An arginine near the far end of the target chain stood out at this site, with two acidic binder side chains meeting its charge and two hydrophobic ones resting against it. It belonged to a DUF3263 domain-containing protein, and its partner was a helical minibinder of 76 residues. All the structures and binding effects I describe were predicted by computer, and none should be taken as an experimental finding.

The target sequence was: MDSLTNQERAMLDLETRWWQTAGGKERAIRELGMTPVRYYQLLSRLLGTEKAMAYAAVTVHRLQRVRRPSRDG

The binder started as: STKDWIKRKSKIADEIIKEVKKGKATREELLDYEAILWGLLGVLDEQVEVYGDKEAKKLLKKYQKALAKVEKKLAQ

The binder's second helix made most of the contacts, reaching from target Trp18 past Tyr40 to that arginine, Arg67. Each candidate made one change to the best design so far.

The first changed lysine 57 to leucine in the third helix, where the lysine had no lasting contact with the target. The prediction was a binder on par with the starting design. Leucine made no lasting contact either, which probably explained the tie, although binder Asp45 gained a salt bridge to target Arg65.

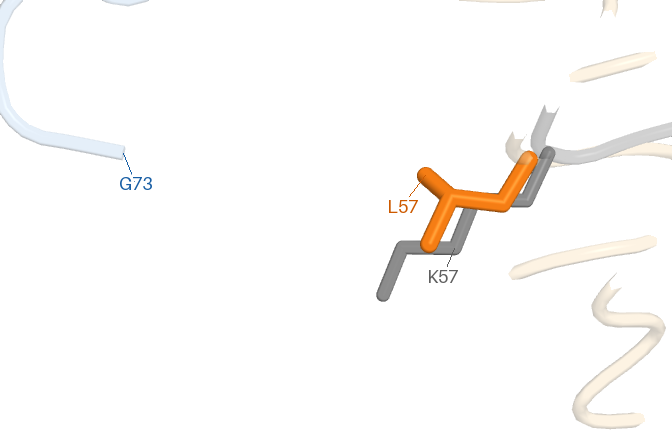
Lysine 57 to leucine, with the old side chain in gray, the new one in orange and target Gly73 in blue. The close-ups each come from a single predicted structure, whose polar contacts are dashed; the discussion ignores those that don't recur across predictions.

Next came leucine 41 to methionine in the second helix, where the leucine just grazed target Val66. As far as predicted binding went, this was neutral. The flexible methionine settled against Val66, apparently adding too little to matter.

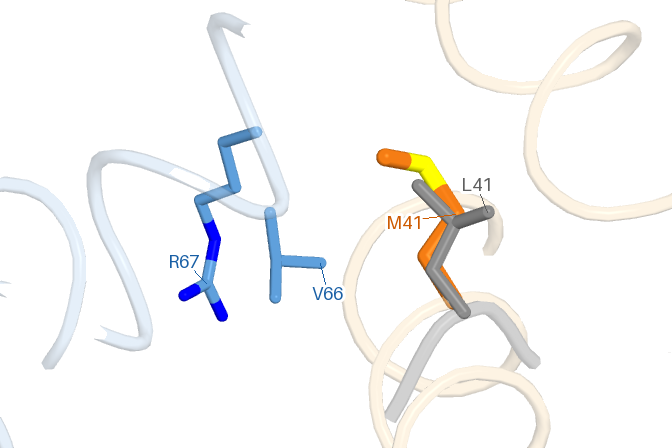
Leucine 41 to methionine, with target Val66 and Arg67.

Glutamate 71 to aspartate shortened a third-helix side chain that formed a salt bridge with target Arg67. With this change, the binder was expected to bind equally well. Aspartate kept the bridge, suggesting that charge mattered more here than reach.

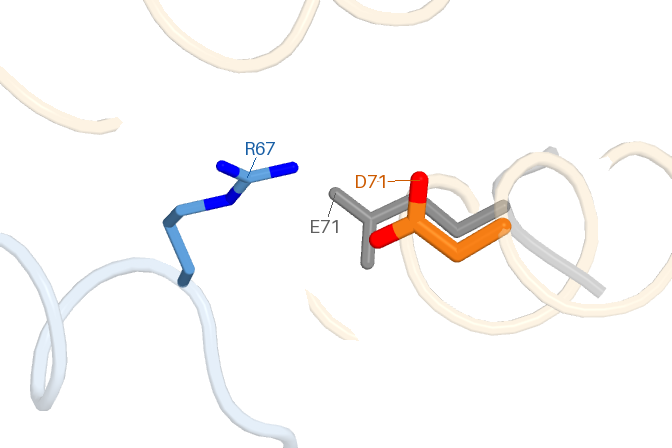
Glutamate 71 to aspartate, with target Arg67.

In the first helix, tryptophan 5 to methionine replaced a ring lying against target Ala22 and Glu26. Compared with the starting design, computed binding was weaker. Methionine touched only Ala22, so the broad ring was probably useful for spanning neighboring turns of that target helix.

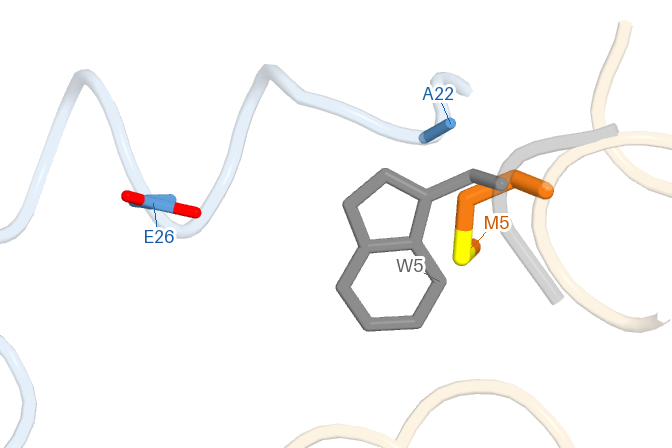
Tryptophan 5 to methionine, with target Ala22 and Glu26.

Valine 50 to tryptophan enlarged a second-helix residue that touched target Trp18. In the modelled complex, this candidate bound about as favorably as the starting design. The new ring still met Trp18. Contacts appeared elsewhere, but binder Glu46 lost its packing against Trp18 and its hydrogen bond to target Trp19, so gains and losses may have cancelled.

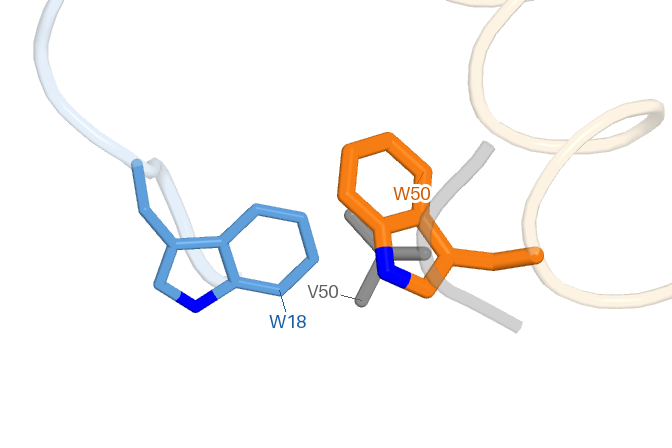
Valine 50 to tryptophan, with target Trp18.

One turn away came glutamate 46 to glutamine. The glutamate lay against target Trp18 and Trp19 and hydrogen-bonded to the Trp19 backbone. I'd call this a predicted winner, and it was carried forward. Glutamine made the same contacts, so those alone did not explain the gain. Plausibly, a neutral amide was easier than a charged acid to shield from water beside aromatic rings.

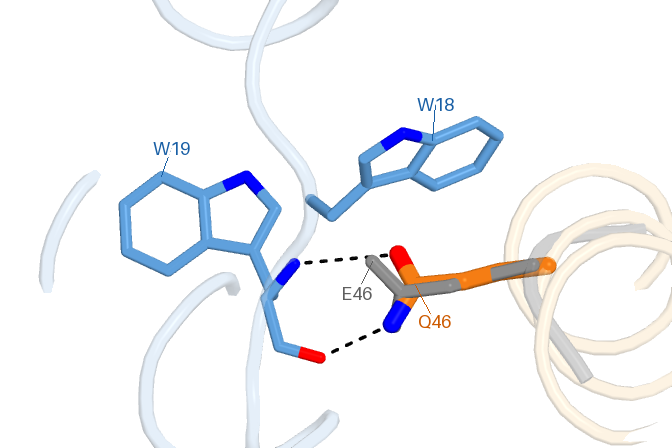
Glutamate 46 to glutamine, with target Trp18 and Trp19.

Glutamine 64 to methionine altered a third-helix residue that hydrogen-bonded to the backbone of target Val66 and leaned on Pro69. The prediction was a far poorer binder than the best design so far. The complex could not be modelled reliably, leaving no new contacts to inspect. Methionine lacked the amide, so losing the backbone hydrogen bond was one possible cause.

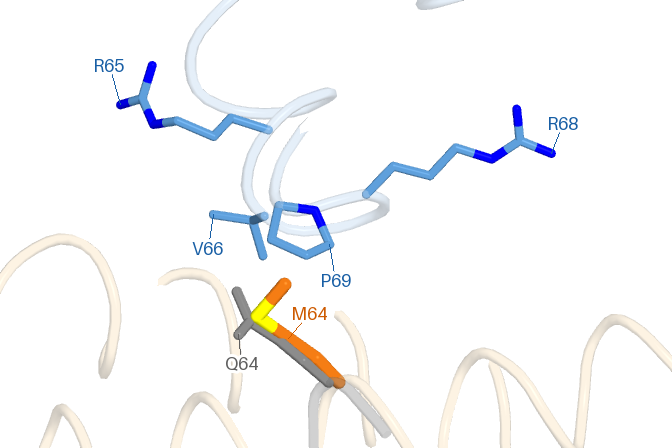
Glutamine 64 to methionine, with target Arg65, Val66, Arg68 and Pro69.

Back in the second helix, glycine 39 to alanine added a methyl group where the binder hardly reached target Tyr40. For predicted binding, this was highly beneficial, and it was kept alongside Gln46. Alanine nestled against Tyr40, while binder Leu31 gained contact with target Gln41, and binder Ala35 with target Pro36. The methyl probably filled a small gap, and alanine may also have steadied the helix.

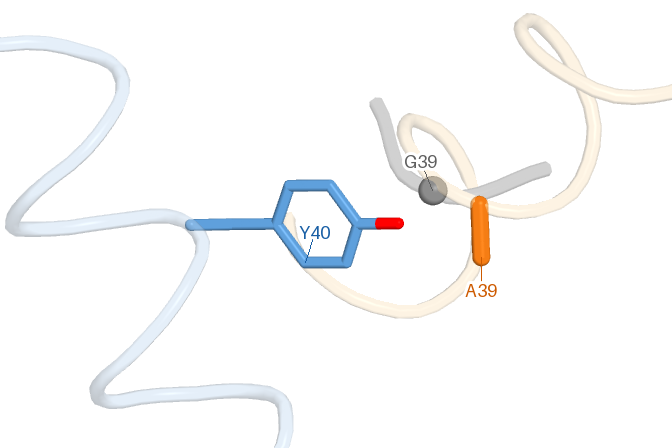
Glycine 39 to alanine, with target Tyr40.

Glutamate 71 to arginine reversed the charge of a residue paired with target Arg67. With this change, the binder was expected to bind worse. The two arginines touched, but positive now sat beside positive. Together with the aspartate result, that pointed to a preference for negative charge here.

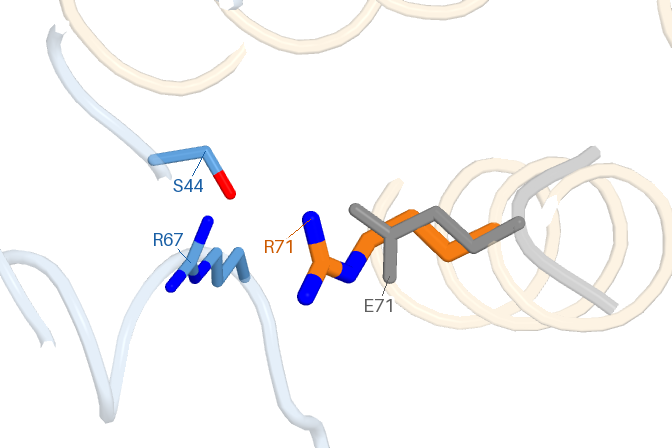
Glutamate 71 to arginine, with target Ser44 and Arg67.

Aspartate 32 to leucine changed a second-helix residue that only brushed target Val37. Against the best design so far, modelled binding was weaker. Leucine did pack against Val37, but the binder lost contacts with target Pro36, Trp18 and the Arg65 backbone. The local hydrophobic gain seemed to come at the expense of the wider fit.

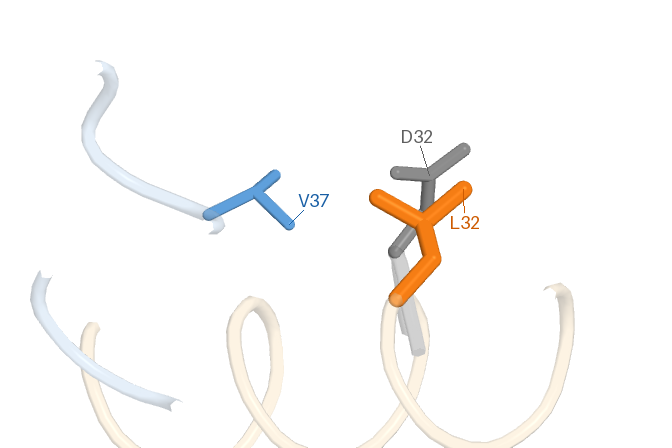
Aspartate 32 to leucine, with target Val37.

Alanine 68 to valine enlarged a third-helix residue resting on target Pro69. In the computed complex, this candidate bound about as favorably as the best design so far. Valine touched the same proline and found no new partner, so its extra bulk apparently bought little.

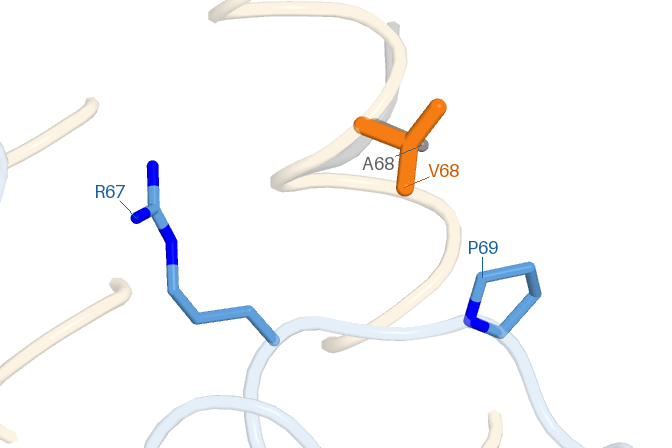
Alanine 68 to valine, with target Arg67 and Pro69.

Alanine 39 to tryptophan put a large ring where the methyl met target Tyr40. I'd call this a loser for predicted binding. Tryptophan reached target Glu26 and Pro36 as well as Tyr40, but binder Trp5 and Lys9 both lost their hold on Glu26. The ring probably won its contacts by displacing its neighbors.

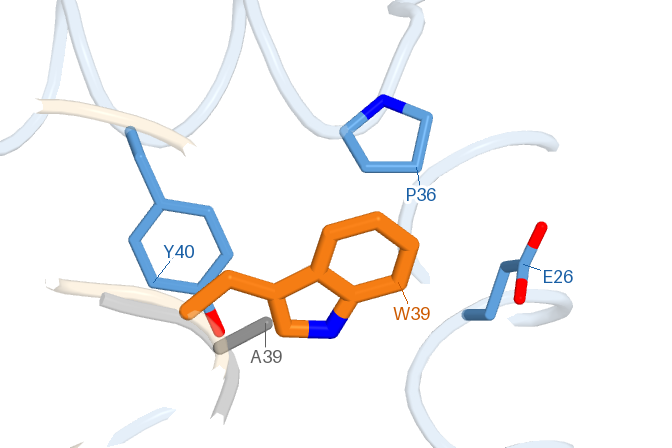
Alanine 39 to tryptophan, with target Glu26, Pro36 and Tyr40.

Glutamine 46 to aspartate replaced the amide that touched target Trp18 and Trp19 and bonded to the latter's backbone. Once this change was made, the binder was predicted to bind worse. Of those contacts, aspartate kept only the packing against Trp19. Its shorter reach may have contributed, and an acid again looked less suited to this aromatic loop.

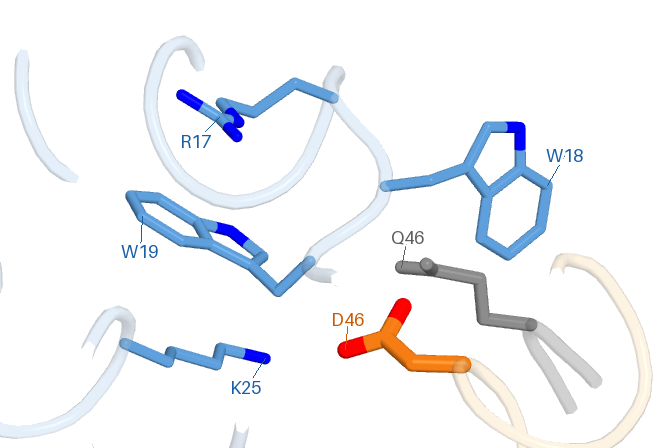
Glutamine 46 to aspartate, with target Arg17, Trp18, Trp19 and Lys25.

Tryptophan 38 to phenylalanine trimmed the second-helix ring sitting among target Tyr40, Leu43, Leu47 and Arg67. Compared with the best design so far, computed binding was much stronger, and the change joined Ala39 and Gln46. Phenylalanine kept those partners and added target Ser44 and Leu63. Although some contacts elsewhere were lost, binder Asp32 gained a hydrogen bond to target Gln41, and binder Glu34 a salt bridge to target Arg45. The smaller, wholly nonpolar ring probably seated better in this largely hydrophobic pocket.

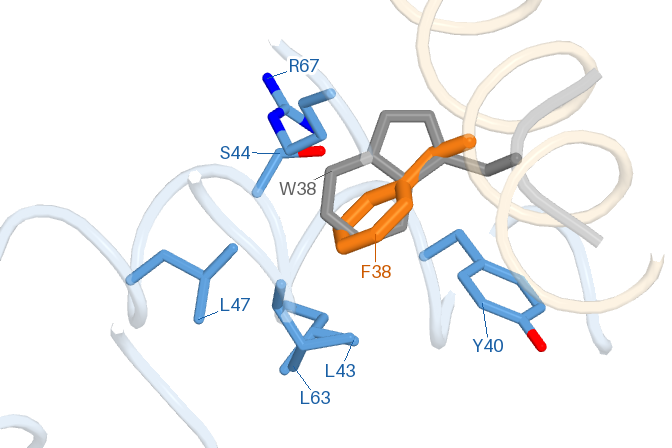
Tryptophan 38 to phenylalanine, with target Tyr40, Leu43, Ser44, Leu47, Leu63 and Arg67.

Leucine 41 to phenylalanine changed a residue that by then skimmed both Val66 and Arg67 of the target. In the modelled complex, this candidate bound less favorably than the best design so far. The ring packed against both, so the contacts did not explain the decline. Perhaps a rigid ring was harder to accommodate than leucine or the earlier methionine.

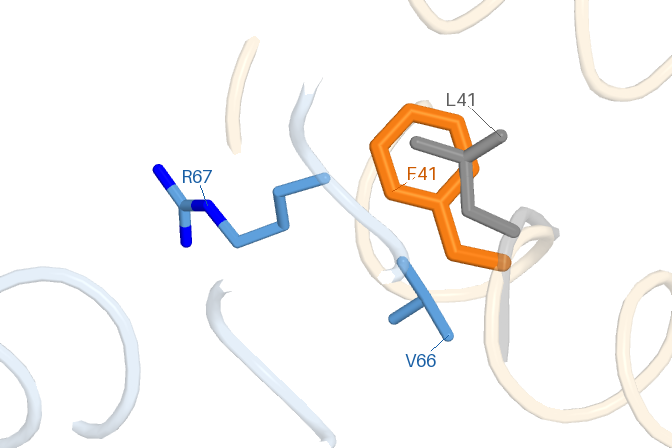
Leucine 41 to phenylalanine, with target Val66 and Arg67.

Alanine 39 to valine put a branched side chain in place of the methyl against target Tyr40. I'd call this a predicted loser by a wide margin. Valine still touched Tyr40, but binder Phe38 lost target Leu63, and polar links to target Arg45 and Arg68 disappeared. As with tryptophan, the space seemed too tight, and branching next to the backbone may have been especially awkward in a helix.

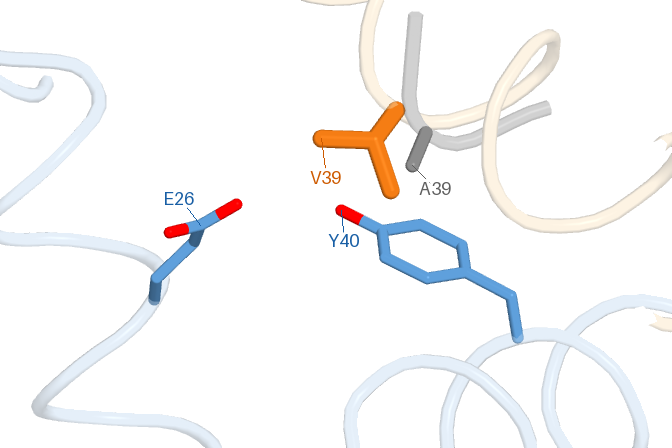
Alanine 39 to valine, with target Glu26 and Tyr40.

Valine 43 to phenylalanine enlarged a second-helix residue in contact with target Ala22. As far as computed binding went, this was neutral. The ring also reached target Trp19, Thr21 and Lys25, and the contacts left it unclear why that brought no benefit.

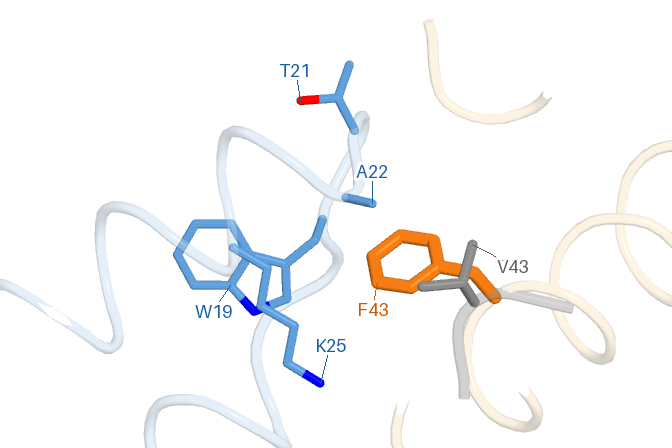
Valine 43 to phenylalanine, with target Trp19, Thr21, Ala22 and Lys25.

Glutamine 46 to asparagine shortened the side chain that lay on target Trp18 and bonded to the Trp19 backbone. With this change, the binder was expected to bind about equally well, so glutamine stayed. Asparagine kept the Trp18 contact without the hydrogen bond. Since both amides fared well relative to the acids, neutrality probably mattered more than length or that bond.

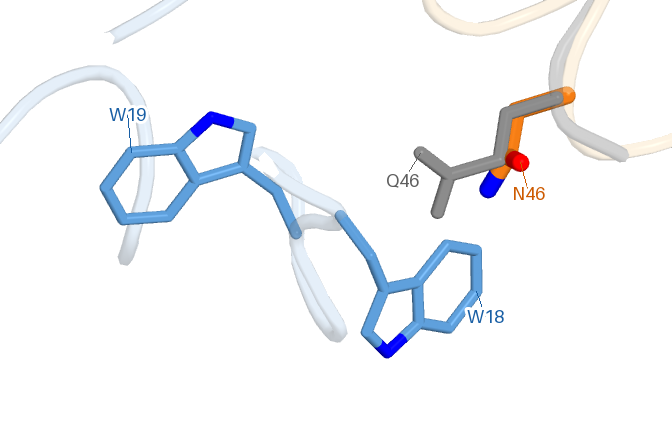
Glutamine 46 to asparagine, with target Trp18 and Trp19.

The best design overall combined glutamate 46 to glutamine, glycine 39 to alanine and tryptophan 38 to phenylalanine. Its interface was modelled with confidence, and it was predicted to bind far better than the starting design.

Its sequence was: STKDWIKRKSKIADEIIKEVKKGKATREELLDYEAILFALLGVLDQQVEVYGDKEAKKLLKKYQKALAKVEKKLAQ

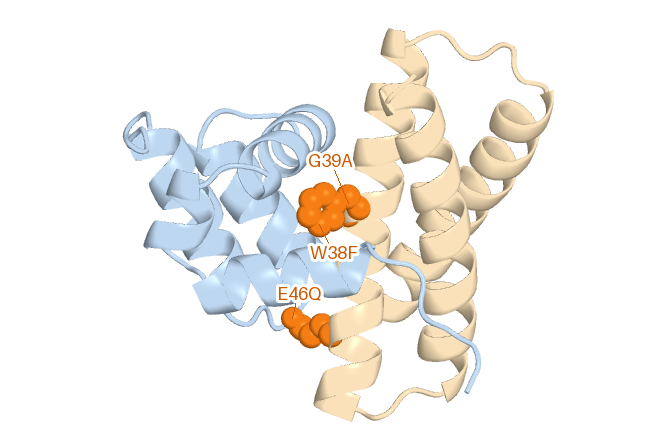
The final complex, with the target in pale blue, the binder in pale orange and the changed side chains as orange spheres.

So what did this target want from a binder? At the center, the predictions favored phenylalanine at binder position 38 for the leucine-lined pocket, and alanine at 39 against target Tyr40. Around them, they favored a neutral amide at 46 beside target Trp18, an acid at 71 facing target Arg67, glutamine at 64 to bond with the target backbone, and a broad tryptophan at 5 across target Ala22 and Glu26.

They disfavored glycine or bulky residues at binder position 39, an acid at 46, a positive charge at 71, methionine at 5 or 64, leucine at 32 and phenylalanine at 41. Extra hydrophobic contact often brought no predicted gain, and the favored side chains were those whose size and charge suited the spot.